# Designing a nanobody against a plant B3 domain: a greasy patch beside a polar loop

The target is a TF-B3 domain-containing protein from Malvaceae, the mallow family; B3 domains are best known as DNA-binding modules of plant transcription factors. The site poses a mixed chemical problem. Part of it is a hydrophobic surface, which favors side chains that shed water easily. Right beside it runs a polar loop with acidic residues and exposed backbone, which calls for hydrogen bonds and positive charge. A binder has to satisfy both at once.

Structures and binding effects alike come from computation here; nothing was measured in a laboratory.

Target sequence: MELCSKILKRTDVEVRLSFPTATMRKHFRLDQEGGKSVDFKVTDKYAKVWPFRLYTRNNGHPKPVLTKGWINFVKKNKLRVGDKVIFFVHENGDQLGIRVQRNIKLLGQEHWAEYM

Starting nanobody sequence: DVQLQASGGGSVQAGGSLRLSCVASQNISSFLSVGWYRQVPGSQRERVALIGDGREMYAGSVEGRFTISRDNAKNSIYLQMNNLKPEDSAVYYCRAFTLTSYWGQGTQVTVSS

Here is the predicted structure of the unmutated complex.
Amino acid sequence: MELCSKILKRTDVEVRLSFPTATMRKHFRLDQEGGKSVDFKVTDKYAKVWPFRLYTRNNGHPKPVLTKGWINFVKKNKLRVGDKVIFFVHENGDQLGIRVQRNIKLLGQEHWAEYM
Amino acid sequence: DVQLQASGGGSVQAGGSLRLSCVASQNISSFLSVGWYRQVPGSQRERVALIGDGREMYAGSVEGRFTISRDNAKNSIYLQMNNLKPEDSAVYYCRAFTLTSYWGQGTQVTVSS
């Protein structure tokens, strides 16, 4: 089950990953977890586990961000602006997954290809 | 903080039925998945059944015999267990999943041959 996706912008590649608040609240119950940060793990298609920290400020319009582990993931996997990152729940329902798609042109048409 | 309280375990003869209940302290419709796991001493906790995004999934060993359900108005998750076998004897735990897992305290199910 896909939870959310984002096409990476410059800040997402260089600093941290940010999400629309409504998407994260719908799927992650951040306001009921009571804290500013939550550590969690995702598994990529190579079965490698990546630890992330989700941080949500308790002010005005809080925007959830991945502040720890994200830039290491970007660098190790050579992600770039324009890549689509997808967070999902594995079909067995007890693990979070991550996959990345890259836009390519084939025969003059744009396609999303699985990058990782 | 999420609290889960499991109940409905007990002793039953093989071929019998039990219904497990789990009451959550928060709205269960907001979790990514809810489900039931079981554990016998000396083994790892194994997945029995779960509900996520309108889908029900079962372990192969219980498919056709067990039914998971939920009642959002009562913040409750249920496991109907029919045609019970001695191999089904375990402590059963309910689970609610978001970024992390929240577990009930467990309820013992014992099936005599």
């Amino acid at each position: 089950m896909e939870l959310c996706s984002k096409i990476l912008k410059r800040t997402d590649v260089e600093v941290r990953l940010s999400f629309p608040t409504a998407t994260m609240r719908k799927h992650f119950r951040l306001d009921q977890e009571g804290g500013k940060s939550v550590d969690f793990k995702v598994t990529d298609k190579y079965a490698k586990v990546w630890p992330f920290r989700l941080y949500t400020r308790n002010n005005g319009h809080p925007k959830p961000v991945l502040t720890k582990g994200w830039i290491n993931f970007v660098k190790k996997n050579k992600l770039r602006v324009g890549d689509k990152v997808i967070f999902f729940v594995h079909e067995n329902g007890d693990q979070l997954g991550i996959r990345v798609q890259r836009n390519i042109k084939l025969l003059g048409q744009e396609h999303w290809a699985e990058y990782m | 903080d999420v609290q889960l309280q499991a109940s409905g375990g007990g002793s039953v003869q093989a071929g019998g039925s039990l219904r497990l209940s789990c009451v959550a302290s928060q709205n269960i419709s907001s979790f990514l998945s809810v489900g039931w796991y079981r554990q016998v001493p000396g083994s790892q906790r194994e997945r029995v059944a779960l509900i996520g995004d309108g889908r029900e999934m079962y372990a192969g060993s219980v498919e056709g015999r067990f039914t998971i359900s939920r009642d959002n108005a009562k913040n409750s998750i249920y496991l109907q267990m029919n045609n019970l076998k001695p191999e089904d004897s375990a402590v059963y735990y309910c689970r609610a999943f978001t970024l992390t897992s929240y577990w009930g305290q467990g309820t013992q199910v014992t099936v005599s041959s």

Residues are numbered sequentially along each chain. On the target, the greasy part includes Met1, Leu3, Phe28, Val38, Phe40, Val89 and Leu96, and the polar loop runs from His90 to Gln95. On the starting binder, Leu32 and Leu99 cover hydrophobic residues, Phe97 lies along Asp94, Gln95 and Leu96, Ser33 hydrogen-bonds to the backbone of Gly93, and Arg47 forms a salt bridge with Asp94. Each mutant below is compared with the incumbent, the best design so far.

1. If alanine is put in place of Met57, in CDR2 of the binder, binding is predicted to stay flat. Met57 rests against the target's Asn92, and Ala57 makes no lasting contact. The methionine's contact probably contributes little, since trimming it away costs nothing noticeable. The incumbent stays.

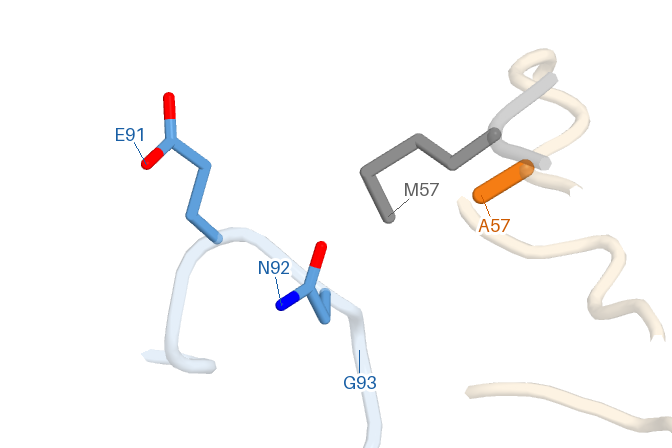
Alanine in place of the binder's Met57, near target residues Glu91, Asn92 and Gly93; the old side chain is gray, the new one orange and the target's residues blue. Here and below, any dashes link polar atoms that lie close in one sampled model; a bond that most other predictions lack is treated as absent in the text.

2. Glutamine in place of Phe97, in CDR3, gives a large predicted loss of affinity. Phe97 packs against the target's Asp94, Gln95 and Leu96; with Gln97, the model no longer settles on a trustworthy placement. A likely reason is that a polar side chain gives up the hydrophobic contact that phenylalanine supplies. The incumbent stays.

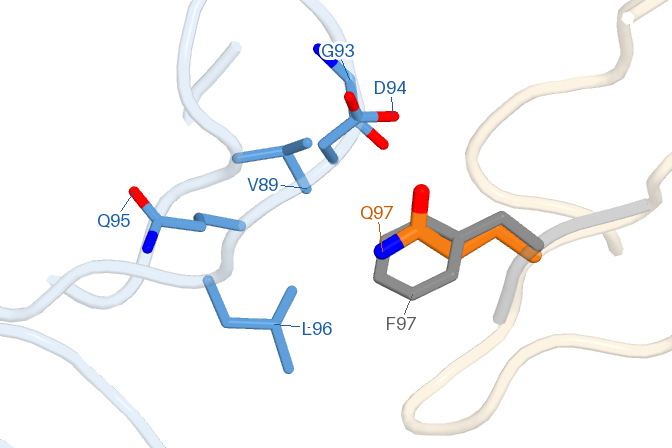
Glutamine in place of the binder's Phe97, with target residues Val89, Gly93, Asp94, Gln95 and Leu96.

3. With phenylalanine in place of Gly52, in CDR2, the complex is predicted to form more readily. Gly52 has no side chain and no lasting contact with the target. Phe52 packs against Met1, Val89 and Gly93, while Arg47 gives up its packing on Asn92. The gain plausibly comes from new hydrophobic contact. This mutant becomes the incumbent.

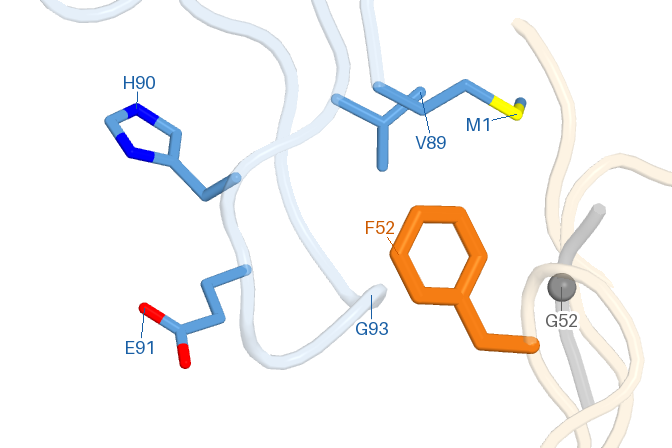
Phenylalanine in place of the binder's Gly52, with target residues Met1, Val89, His90, Glu91 and Gly93.

4. If threonine replaces Val34, in CDR1, binding is predicted to stay flat. Neither side chain has a lasting contact with the target, so a small effect is unsurprising. The one change nearby is that the binder's Leu32 loses its packing on Val89. The incumbent stays.

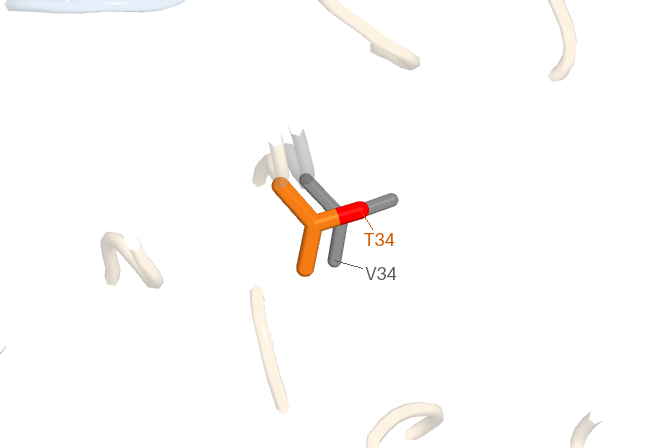
Threonine in place of the binder's Val34, with no target residue close enough to be drawn.

5. Histidine in place of Ser33, in CDR1, brings a large predicted loss of affinity. The small serine hydrogen-bonds to the backbone of the target's Gly93. With His33, no reliable placement emerges. Histidine can also form hydrogen bonds, so its greater bulk may be the problem. The incumbent stays.

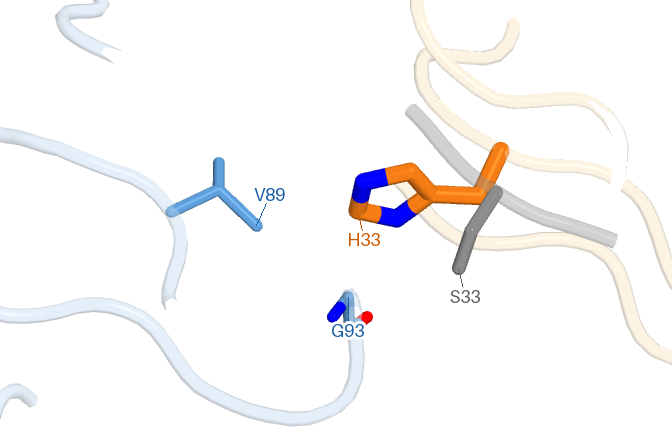
Histidine in place of the binder's Ser33, with target residues Val89 and Gly93.

6. With arginine in place of Phe31 in CDR1 and valine in place of Leu99 in CDR3, the complex is predicted to form far less readily. Phe31 packs on the target's Arg29, and Leu99 on Phe28, Val38 and Phe40. The double mutant has no dependable pose. Setting arginine near Arg29 may add charge repulsion, but the pair can't be untangled. The incumbent stays.

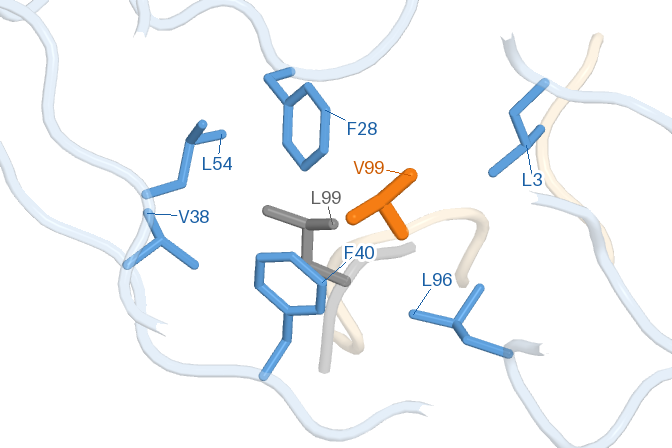
Valine in place of the binder's Leu99, with target residues Leu3, Phe28, Val38, Phe40, Leu54 and Leu96.

7. If proline replaces Phe52 and threonine replaces Leu99, binding is predicted to go down sharply. Phe52 covers Met1, Val89 and Gly93, and Leu99 covers Phe28, Val38 and Phe40. Again the model offers no placement to trust. Both mutations remove hydrophobic bulk, a plausible cause, though neither is tested alone. The incumbent stays.

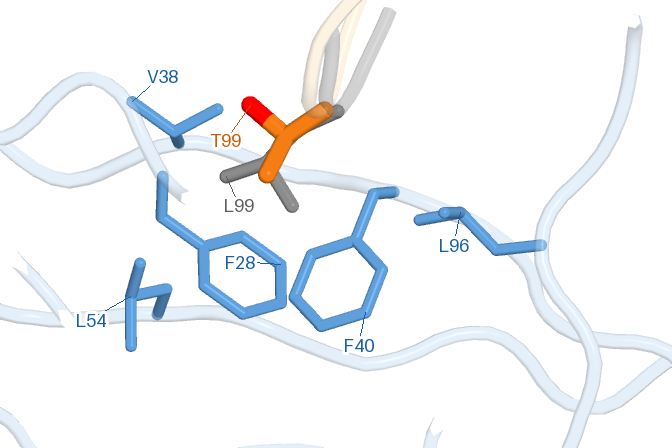
Threonine in place of the binder's Leu99, with target residues Phe28, Val38, Phe40, Leu54 and Leu96.

8. Leucine in place of Phe52, together with isoleucine in place of Leu99, gives a predicted loss of affinity. Leu52 keeps Val89 but lets go of Met1 and Gly93. Ile99 holds all of Leu99's contacts and adds Leu96. Elsewhere, Arg47 trades its salt bridge with Asp94 for packing on Asn92, and Phe97 loses Gln95. The lost contacts may explain the result, but the two mutations can't be separated. The incumbent stays.

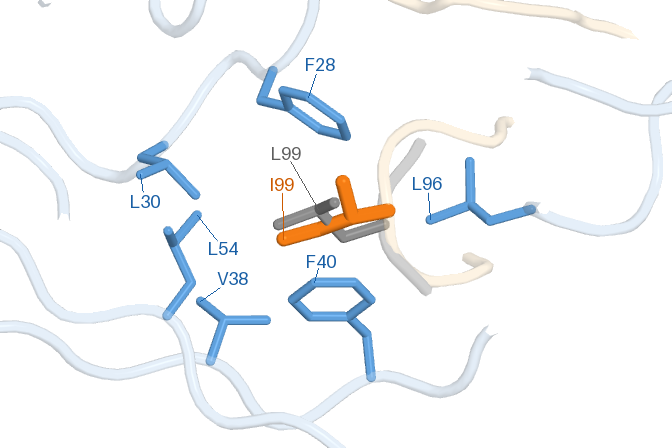
Isoleucine in place of the binder's Leu99, with target residues Phe28, Leu30, Val38, Phe40, Leu54 and Leu96.

9. With aspartate in place of Phe97, the complex is predicted to form less readily. Phe97's packing on Asp94, Gln95 and Leu96 shrinks to a faint touch on Gly93. Arg47 also loses its salt bridge with Asp94, though it regains packing on Asn92. A negative charge is probably unwelcome so near the target's own Asp94. The incumbent stays.

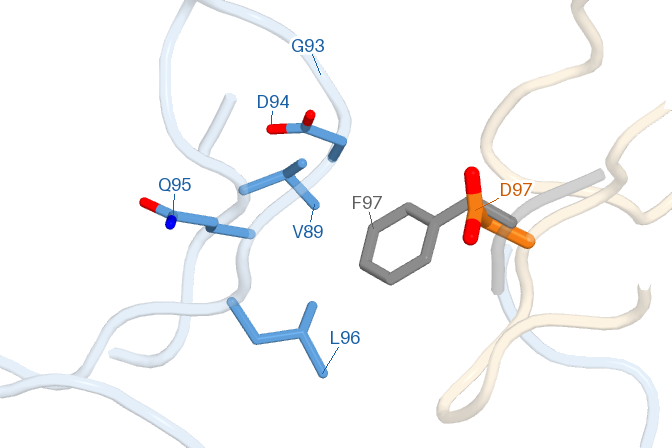
Aspartate in place of the binder's Phe97, with target residues Val89, Gly93, Asp94, Gln95 and Leu96.

10. If tyrosine replaces Leu32, in CDR1, binding is predicted to go up. Leu32 packs on Leu3, His27 and Val89. Tyr32 keeps those, adds Met1 and Leu96, and hydrogen-bonds to the backbone of His27. The price is paid by neighbors: Gln26 and Phe31 lose contacts with Arg29, and Asp53 loses Met1. Tyrosine's larger ring and polar hydroxyl plausibly suit this mixed spot. This mutant becomes the incumbent.

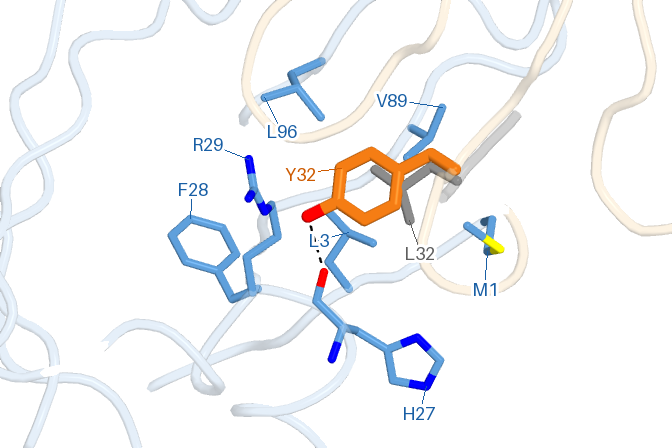
Tyrosine in place of the binder's Leu32, with target residues Met1, Leu3, His27, Phe28, Arg29, Val89 and Leu96.

11. Glutamine in place of Phe52 gives a predicted loss of affinity. In the incumbent, Phe52 packs on Met1, Val89, Glu91 and Gly93. Gln52 keeps only Met1 and adds a hydrogen bond to the backbone of His90. Arg95 gains a hydrogen bond to the backbone of Gly93 and Asp53 regains Met1, while Leu50 loses Gly93. The new polar contacts apparently don't repay the lost hydrophobic cover. The incumbent stays.

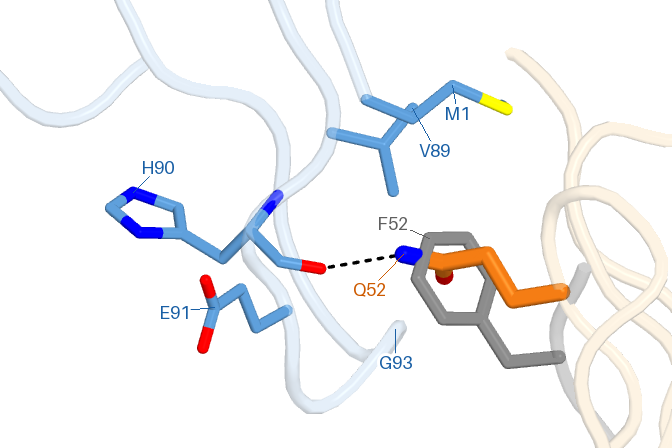
Glutamine in place of the binder's Phe52, with target residues Met1, Val89, His90, Glu91 and Gly93.

12. With leucine in place of Phe97 and glycine in place of Thr98, both in CDR3, the complex is predicted to form more readily. Leu97 keeps Asp94 and Gln95 but drops Leu96. Thr98 only grazes Arg29 and Leu96, and Gly98 only Leu96. Meanwhile, Tyr37 gains a hydrogen bond to Asp94 and Arg95 a salt bridge with it. These added polar contacts may account for the gain, but credit can't be divided between the mutations. This mutant becomes the incumbent.

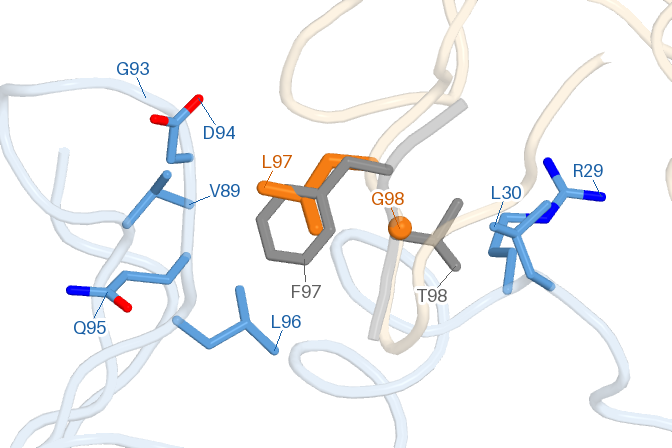
Leucine in place of the binder's Phe97 and glycine in place of Thr98, with target residues Arg29, Leu30, Val89, Gly93, Asp94, Gln95 and Leu96.

13. If lysine replaces Leu97, binding is predicted to go down. Lys97 still packs on Asp94 but loses Gln95. Tyr32 loses its hydrogen bond to the backbone of His27, and Arg95 loses both its packing on Asp94 and its hydrogen bond to that residue's backbone. Ser30 gains packing on Arg29. Lysine's positive charge should suit Asp94, yet it apparently doesn't make up for these losses. The incumbent stays.

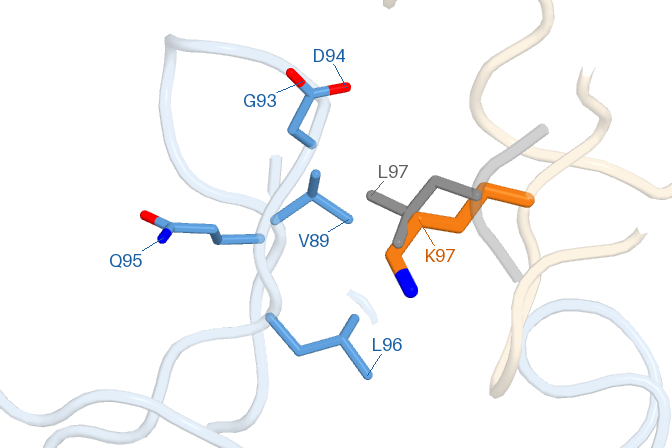
Lysine in place of the binder's Leu97, with target residues Val89, Gly93, Asp94, Gln95 and Leu96.

14. Tyrosine in place of Asp53, in CDR2, combined with isoleucine in place of Leu99, gives a predicted loss of affinity. Tyr53 packs on Met1, which Asp53 only grazes, but Tyr32 loses that same residue. Ile99 keeps Phe28 and Phe40 and loses Val38. Met57 gains Asn92, and Thr100 gains Phe40. The contacts are a mixed bag and don't clearly explain the result. The incumbent stays.

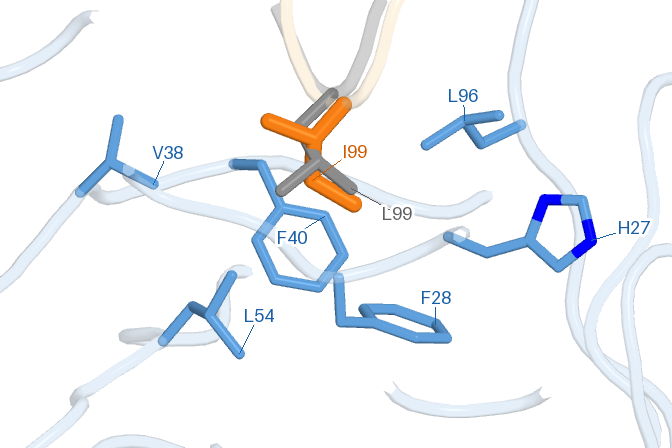
Isoleucine in place of the binder's Leu99, with target residues His27, Phe28, Val38, Phe40, Leu54 and Leu96.

15. With histidine in place of both Leu50 and Arg55, in CDR2, the complex is predicted to form less readily. Leu50 packs on Gly93; His50 instead hydrogen-bonds to the backbone of Asn92. Arg55 makes only a glancing contact with Glu91, and His55 none that lasts. Thr100 gains packing on Phe40. Losing leucine's hydrophobic contact may matter most, but the pair leaves that open. The incumbent stays.

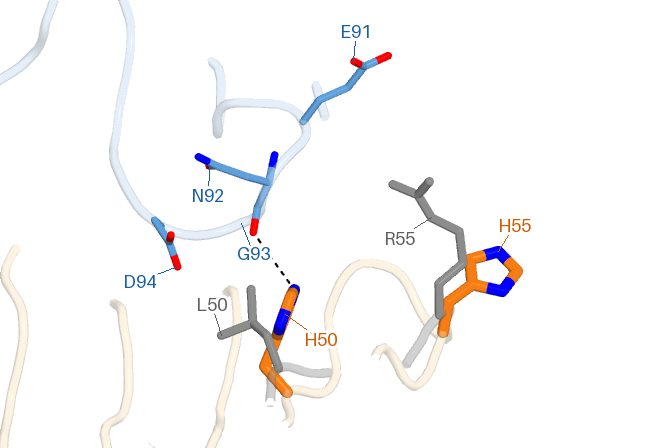
Histidine in place of the binder's Leu50 and Arg55, with target residues Glu91, Asn92, Gly93 and Asp94.

16. If isoleucine replaces Thr100, in CDR3, binding is predicted to stay flat. Thr100 lightly touches Val38, Asp39 and Phe40, whereas Ile100 packs properly on Phe40. The extra hydrophobic contact seems to bring no net benefit, and the contacts don't show why. The incumbent stays.

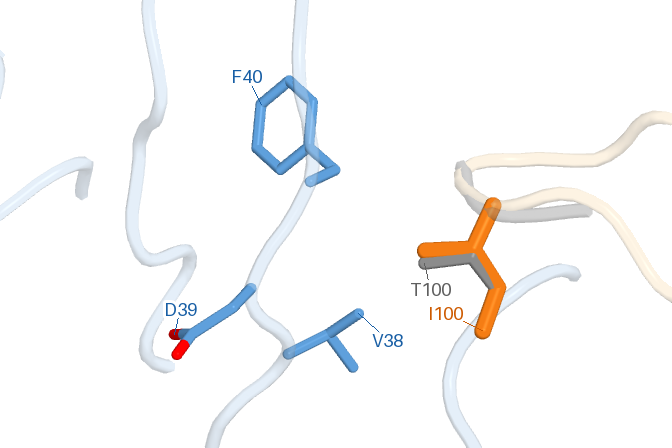
Isoleucine in place of the binder's Thr100, with target residues Val38, Asp39 and Phe40.

17. Glycine in place of Tyr32, along with glutamate in place of Arg95, brings a large predicted loss of affinity. Tyr32 packs on five target residues and hydrogen-bonds to the backbone of His27; Arg95 holds Asp94 by packing, a hydrogen bond to its backbone and a salt bridge. The double mutant yields no credible pose. Glutamate would probably repel Asp94, while glycine has no side chain to replace tyrosine's contacts. Their shares can't be separated. The incumbent stays.

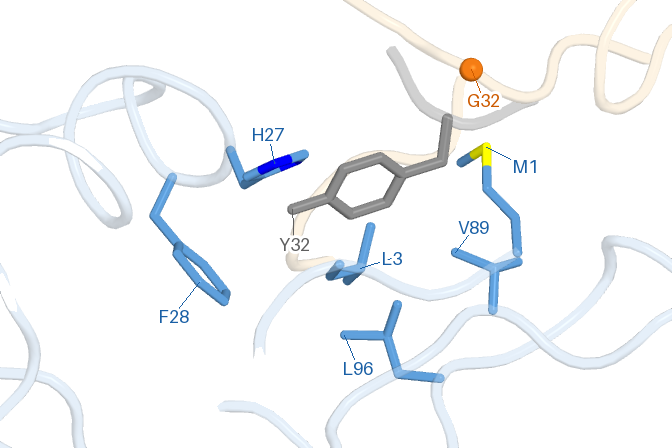
Glycine in place of the binder's Tyr32, laid onto the earlier design's pose, with target residues Met1, Leu3, His27, Phe28, Val89 and Leu96.

The overall best is therefore the mutant from paragraph 12, which carries Tyr32, Phe52, Leu97 and Gly98. Its predicted binding is far better than the starting design's, though confidence in the modelled interface is only moderate.

Final nanobody sequence: DVQLQASGGGSVQAGGSLRLSCVASQNISSFYSVGWYRQVPGSQRERVALIFDGREMYAGSVEGRFTISRDNAKNSIYLQMNNLKPEDSAVYYCRALGLTSYWGQGTQVTVSS

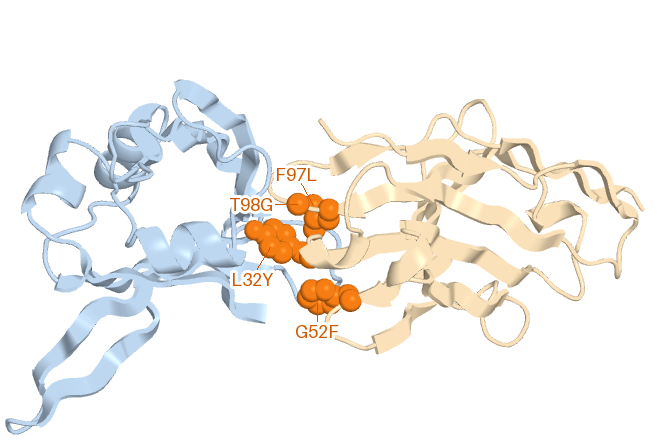
The whole final complex, with the target in pale blue, the binder in pale orange and the side chains that differ from the start as orange spheres.

**What this target wants from a binder**

The predictions favor large aromatic side chains over the hydrophobic patch: tyrosine at 32, which also reaches the backbone of His27, and phenylalanine at 52, where glutamine alone does worse. Leucine looks well placed at 99, but every replacement there was tested alongside another mutation, so that lesson is tentative. The same doubt applies to leucine at 50.

Beside the acidic loop, the predictions favor arginine at 47 and 95, facing Asp94, although 47 was never mutated and 95 changed only as part of a pair. Serine at 33 suits the backbone of Gly93, and the bulkier histidine does not. Position 97 wants a hydrophobic side chain: glutamine, aspartate and lysine all fare worse, while leucine does well, at least with glycine at 98. Positions 34, 57 and 100 tolerate the single changes tried. Above all, avoid trading hydrophobic cover for polar groups on the greasy patch, or placing negative charge near Asp94.